# Editing a helical minibinder against a Hymenobacter STAS/SEC14 domain protein

The starting design was a 64-residue, three-helix minibinder set against a STAS/SEC14 domain-containing protein from Hymenobacter.

Target: MIIRYIPNFCLQHDPSFKVLRLEWVALSNPQLLRTSAQQLLALLRQLEVRHLLLDMNSLPDLQLTDQEWLGTHWMPGLVALDLERLVLVIDSHRVHNQLAVDALHDLVHPAIRFSSHYFADVASALDWLTDGSERLPALAAEWDARYPVPA

Starting binder: SDEFLRELYRAIRDLYLSSESGEEFRRAAERYYREVASSLSPEDLESLRAYILFLMLYFFFSRR

Predicted structure:
């Protein structure tokens, strides 16, 4: 199901997989960022999401005051959720920092209850999360119909 | 207090902004964390770890 009422985010929820697919878009209303981030936490809790799929390739350039707020107010809320997996989608050219990421993850993992997983694209991430479900083409079509890639 | 937490977050942000690579930030953040960890309550320590996680995600994955 596509969720459309939270600005700054493209969202797709599937309750049987307990997954929320999220893309953070840079061109939305930046003055609503904090409200949208708080609404996202409430949504993740309400829907009992266990797998958060973050597409990092559209991550916006944030103002320093918003970075501080996200780090001090939003991130503690995120790590307090009952997530099982944080699934990160990023261009494969970024994976050369994997050892640094693994070491930082080891530093922070006592405060987080979920495991982190890295994929080059959303299709690979969903295939892994769903164990190759026959429903994947329908999920992809639902997303593409709502969030078409510009020509 | 909130003021102390903000100073800790500001210090980590400054390490992030002064770092040229994810590996440099990792080493600086790890060193800073070990210096302050014994003086923080468990809740403040959890908040600091969450902030480092945020900067790890933002710094490593937003660069082109």

The structures here are predictions, and every binding outcome was inferred from them without any measurement.

The binder's third helix lay along a largely hydrophobic surface, with A50, L53, F54, L57, Y58 and F61 facing target residues that included L59, L70, M75 and L88. Its second helix rested on the target's A100 to L107 stretch, while its first reached the target's L64, E68 and T72. Each variant was made from, and compared with, the best design so far, called the parent.

## F25Y/R49W/Y58N/F59D

F25Y/R49W/Y58N/F59D was disfavored by the calculation, and the variant could not be placed reliably. In the parent, Y58 had packed against target L59, L62 and Q67 and hydrogen-bonded to the target backbone, a reach asparagine probably cannot match. The contacts of F25 with target L104 and R49 with target V108, P110 and A111 were also at stake, so no single edit can be blamed.

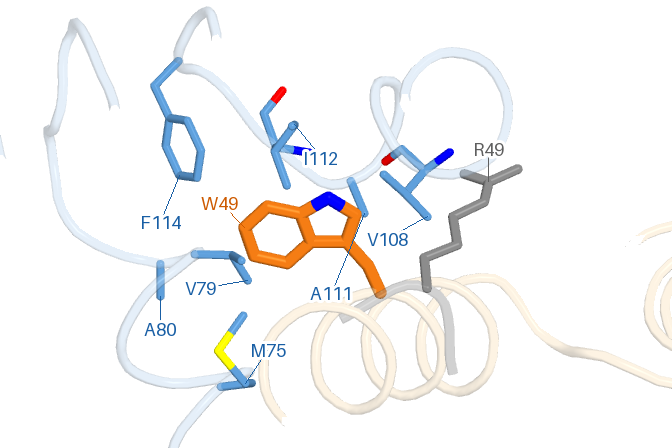
R49W laid onto the parent's pose near target V108, A111 and I112, with the old side chain gray, the new one orange and target residues blue. Throughout, dashed lines are the polar contacts of just the one model drawn; the text goes by what most predictions agree on, which may be fewer bonds.

## E46R/F54L/F59M/R63Y

Predicted affinity decreased with E46R/F54L/F59M/R63Y, which gave no dependable pose. F54 had sat against target Q67, L70, G71 and M75, and leucine may have underfilled that space. E46R also reversed a charge beside target A111. Any relief from removing R63's positive charge near target R94 was evidently not enough.

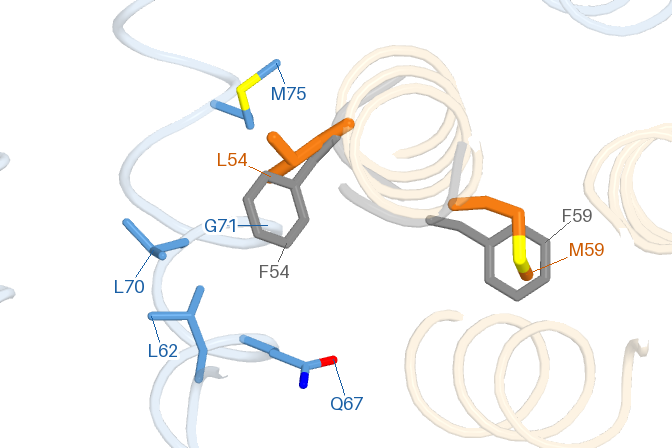
F54L and F59M laid onto the parent's pose, with target L62, Q67, L70, G71 and M75.

## Y33K

Y33K was disfavored by the calculation. The tyrosine had covered target L107, and with lysine the binding arrangement became uncertain. A flexible, charged side chain is probably a poorer cover for leucine, and it may also have weakened the binder's own packing.

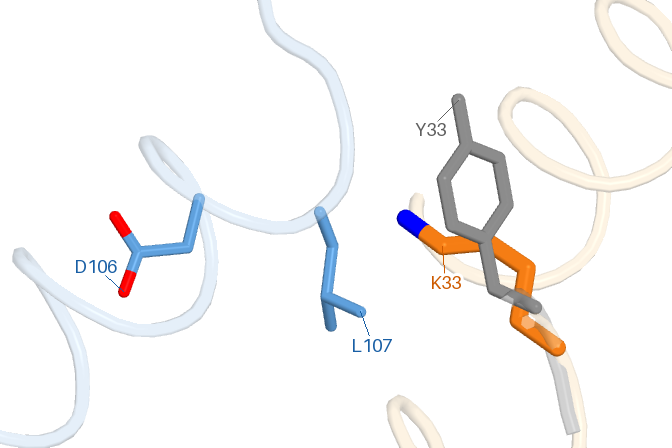
Y33K beside target D106 and L107.

## F60H

With F60H, predicted affinity decreased and no convincing complex emerged. F60 had lain against target N97, A100 and V101. Histidine keeps a ring but adds polar nitrogens, which are likely costly to bury on this mostly nonpolar patch.

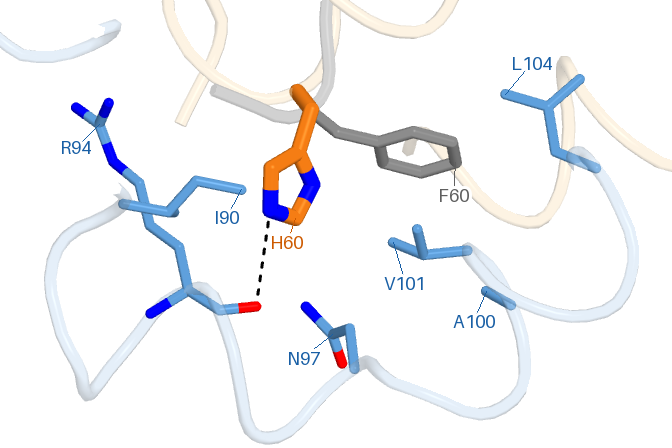
F60H among target I90, R94, N97, A100, V101 and L104.

## Y16S/M56Y/Y58E/F60G

The calculation disfavored Y16S/M56Y/Y58E/F60G and left its position on the target unresolved. Y16 had only grazed target Q67, but the binder's M56 had packed against target V101 and L104. The variant also put a charge where Y58 had met leucines and removed F60's side chain. Lost hydrophobic packing is a plausible cause, though the edits cannot be separated.

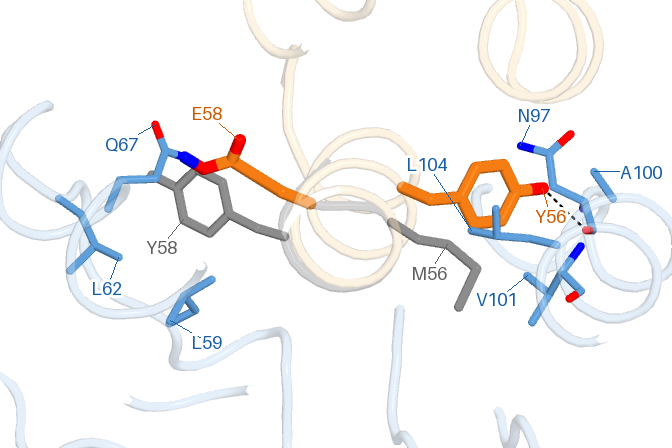
Y58E and M56Y, with target L59, L62, Q67, V101 and L104.

## S62K

S62K increased predicted affinity by a large margin and became the parent. Serine had hardly reached target L59 and R94. Lysine packed along target L59 and D61, hydrogen-bonded to the L59 backbone and formed a salt bridge with D61. Its long hydrocarbon stem and charged tip appear well matched to a loop offering both a leucine and an acid. Elsewhere, the binder's R13 gained a salt bridge with target E68.

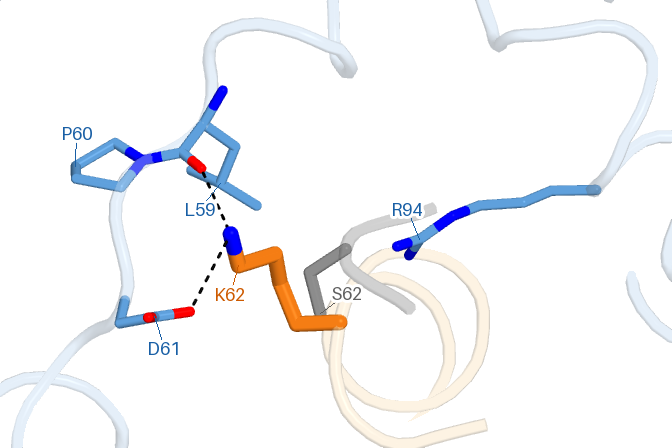
S62K beside target L59, P60, D61 and R94.

## I52A

Predicted affinity decreased sharply with I52A. Isoleucine had packed against target L104, and the alanine variant had no trustworthy pose. Trimming the side chain to a methyl group probably left a gap, at the interface or between the binder's helices.

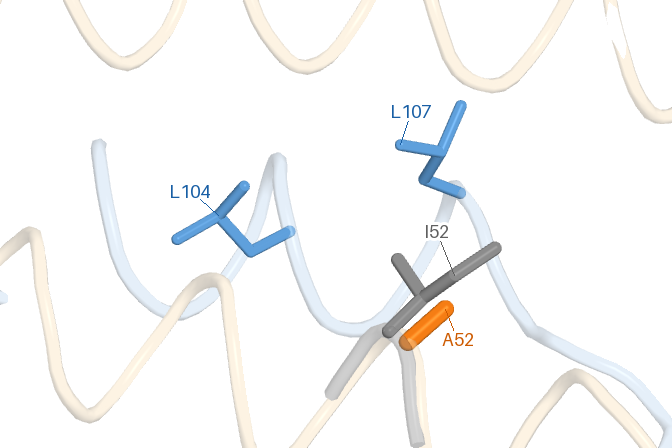
I52A near target L104 and L107.

## Y9Q

The calculation favored Y9Q, and it was carried forward alongside S62K. Tyrosine had packed against target T72, whereas glutamine only brushed it. A smaller polar residue may suit this edge, but the contacts do not explain the gain.

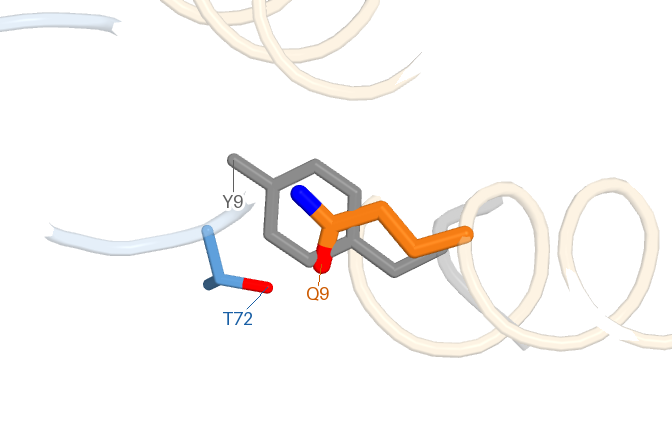
Y9Q next to target T72.

## Y51I

Y51I was strongly disfavored by the calculation. Isoleucine kept the tyrosine's contact with target G71 and added T72, but the binder's first helix changed partners. R13 lost its salt bridge to target E68, which R10 took up, and Y16 lost a hydrogen bond to target Q67. A flat ring may lie over the target's glycine better than a branched side chain does.

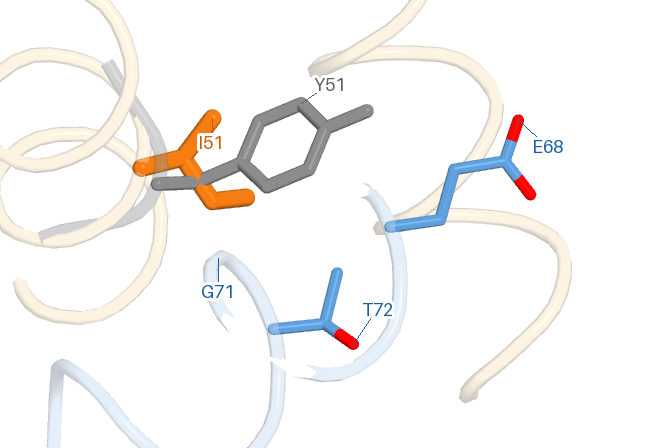
Y51I against target E68, G71 and T72.

## G22P/L45A/F54W/F61V

Predicted affinity increased with G22P/L45A/F54W/F61V, and all four edits entered the parent. Positions 22 and 45 made no consistent target contact before or after. W54 retained the phenylalanine's packing on target L70, G71 and M75, extended to L59 and W74, and hydrogen-bonded to the Q67 backbone, which phenylalanine's ring cannot do. V61 gave up target L88 and I90 but stayed against target M56 and packed on R94.

The binder's E46 also gained a salt bridge with target R113, while E30 and Y33 left target L107. Tryptophan is an appealing explanation for the gain, but it was not tested alone.

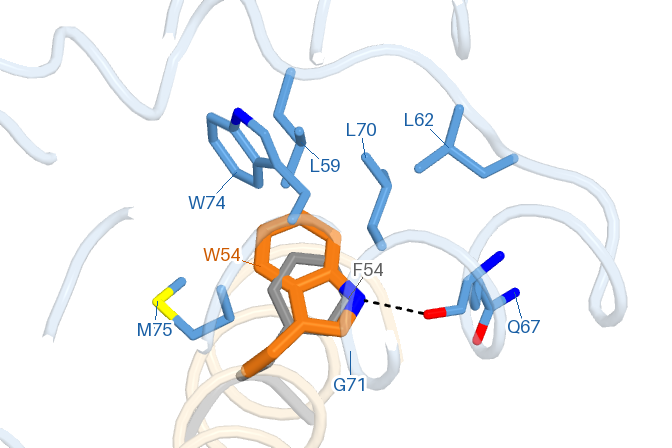
F54W among target L59, Q67, L70, G71, W74 and M75.

## S47M

S47M left predicted affinity essentially unchanged and was not kept. Serine had skimmed target P76, and methionine merely skimmed T72 instead. The extra hydrophobic length apparently found nothing to fill.

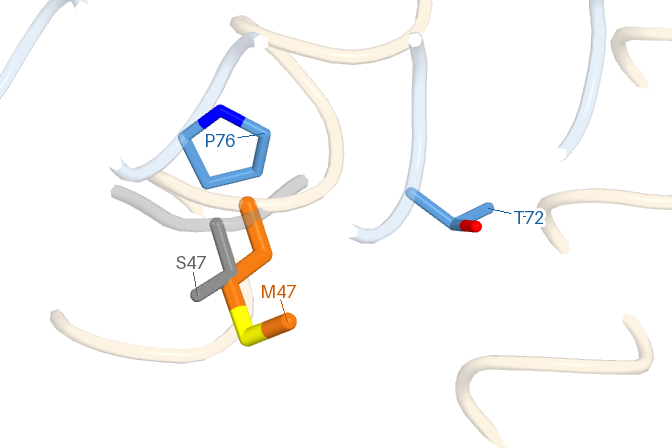
S47M near target T72 and P76.

## E30K

The calculation was indifferent to E30K, so the parent stood. Neither side chain held a lasting contact with the target, which probably explains why reversing the charge mattered so little.

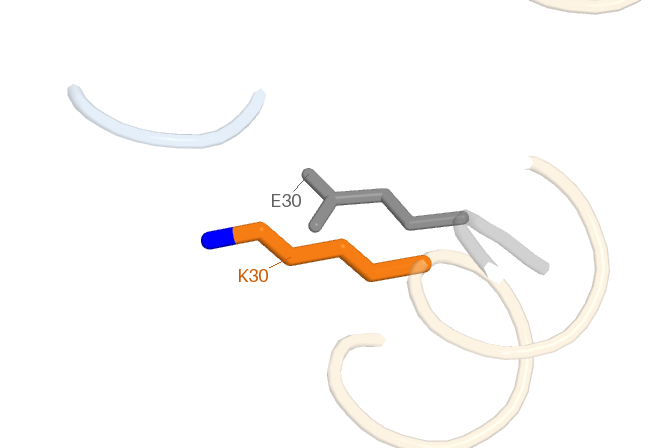
E30K, with no target residue close enough to be drawn.

## R13F/Y51F/L53I/F60L

Predicted affinity held about level with R13F/Y51F/L53I/F60L, and the edits were not adopted. F13 traded the salt bridge for packing against target L64 and E68. F51 kept a ring over target G71 and also met E68 and T72. Position 53 moved from target M75, V108 and A111 to L107 and V108. L60 made only glancing contacts where F60 had by then packed on target I90, V95 and L104. Gains and losses may have cancelled, but in this combination neither the R13 salt bridge nor the Y51 hydroxyl was essential.

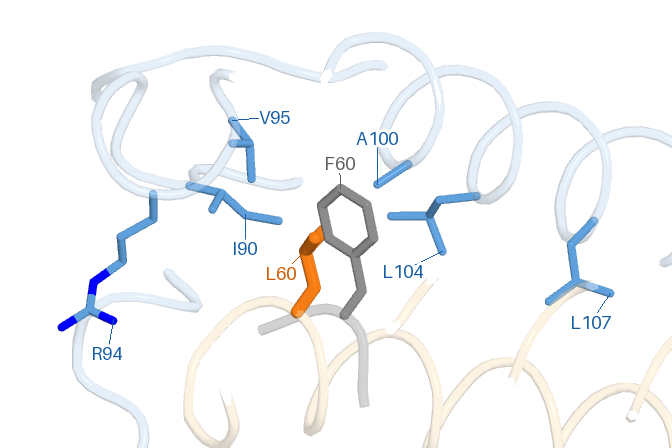
F60L near target I90, R94, V95, A100 and L104.

## Q9N/Y16L/P22R/R49K

Q9N/Y16L/P22R/R49K brought a large decrease in predicted affinity. L16 could not keep the tyrosine's hydrogen bond to target Q67. N9 still only brushed target T72, R22 came lightly against target R94 and A100, and K49 packed more closely on target A111. Meanwhile, the binder's L17 left target L64 and E46 lost its salt bridge with target R113. A loosened first helix may have contributed, though no edit was isolated.

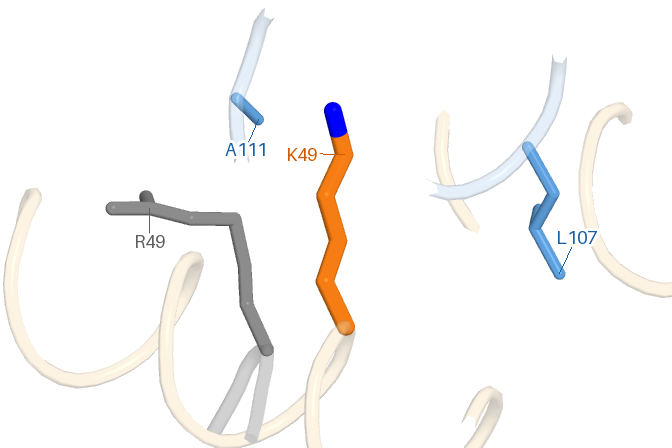
R49K beside target L107 and A111.

## E46P

The calculation strongly disfavored E46P, for which it found no reliable pose. Glutamate had packed against target V79 and paired with R113. Proline removes that charge and lacks the backbone NH used in helical hydrogen bonding, so it may also have distorted the third helix.

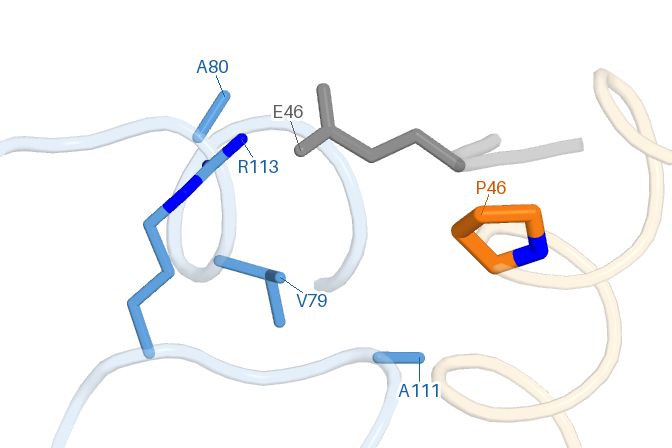
E46P near target V79, A80, A111 and R113.

## A45L/W54F/V61F/K62S

Predicted affinity decreased steeply with A45L/W54F/V61F/K62S, which restored four starting residues, and the binder shifted on the target. F54 lost target L59, W74 and the hydrogen bond to the Q67 backbone, while S62 lost the grip on target L59 and D61. L45 stayed clear of the target. F61 regained target L88 and I90, evidently without compensating. The result fits the earlier benefit of K62 but does not establish the separate worth of W54.

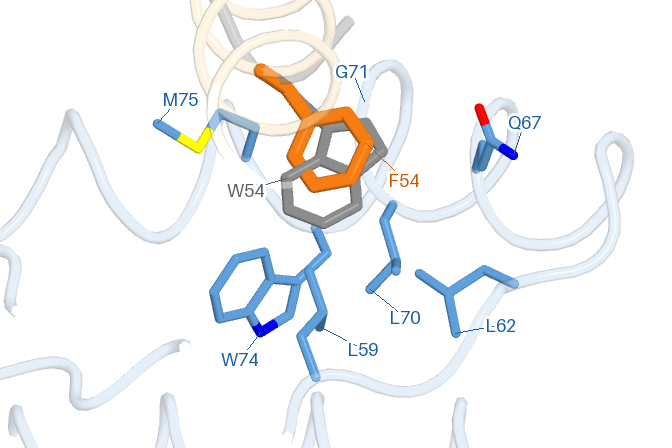
W54F among target L59, Q67, L70, G71, W74 and M75.

## R13E

R13E was heavily disfavored by the calculation. Arginine had packed against target E68 and formed a salt bridge with it, whereas glutamate put two negative charges close together. Since neutral F13 had been tolerated in combination, repulsion probably mattered more than the missing salt bridge.

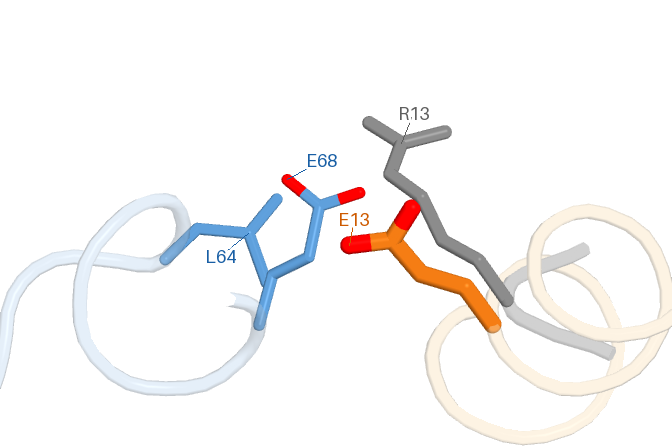
R13E facing target L64 and E68.

## F60I

F60I made no appreciable difference to predicted affinity, and the parent was retained. Isoleucine exchanged contacts with target I90, V95 and L104 for N97 and V101. Together with the leucine and histidine variants, this suggests that nonpolar character matters more here than a ring.

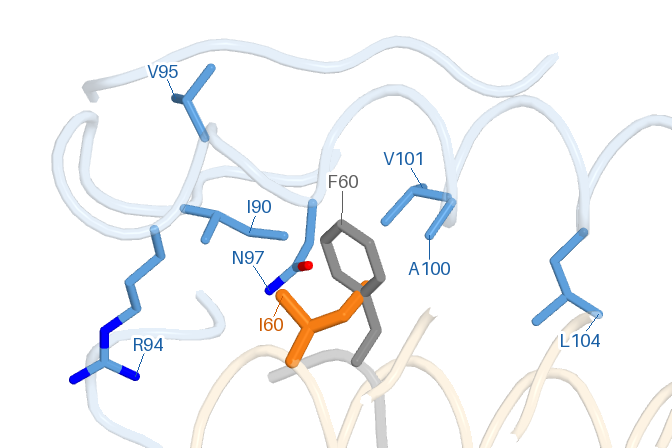
F60I among target I90, V95, N97, V101 and L104.

## The best design overall

The best design carried Y9Q/G22P/L45A/F54W/F61V/S62K. Its predicted affinity was far above that of the start, and its interface was modelled with confidence.

Final binder: SDEFLRELQRAIRDLYLSSESPEEFRRAAERYYREVASSLSPEDAESLRAYILWLMLYFFVKRR

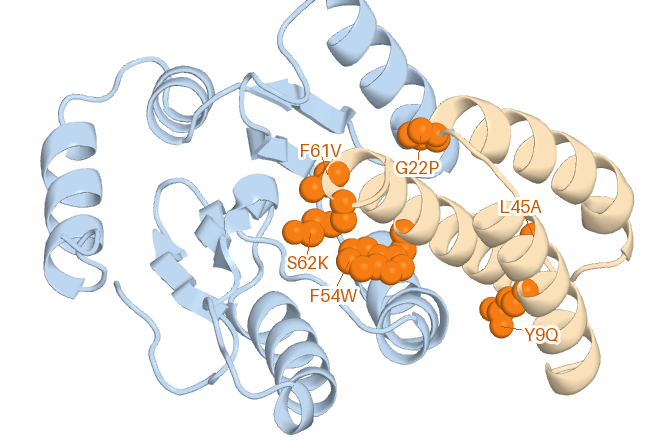
The whole final complex, with the target pale blue, the binder pale orange and side chains that differ from the start shown as orange spheres.

## What this target wants from a binder

The predictions favor a helix with a hydrophobic face laid across target L59, L70, M75, V79 and V108. In the best design, A50, L53, W54 and Y58 formed the center of that face, with the aromatics at 54 and 58 also hydrogen-bonding to the target backbone. Support for those two rests on contacts and combined edits. Single edits point to a substantial nonpolar side chain at binder position 52, phenylalanine or isoleucine at 60, and a ring at 51 over target G71.

Around that face, the predictions favor complementary charges. The clearest case is lysine at binder position 62 against target D61. Glutamate at 46 paired with target R113, and arginine at 13 with target E68, although the latter appeared replaceable. Glutamine was preferred to tyrosine at 9, while the edits at 30 and 47 made little difference.

The calculations argue against an acid facing target E68, proline at binder position 46, alanine at 52 and isoleucine at 51. In the starting design, they also disfavored histidine at 60 and lysine at 33.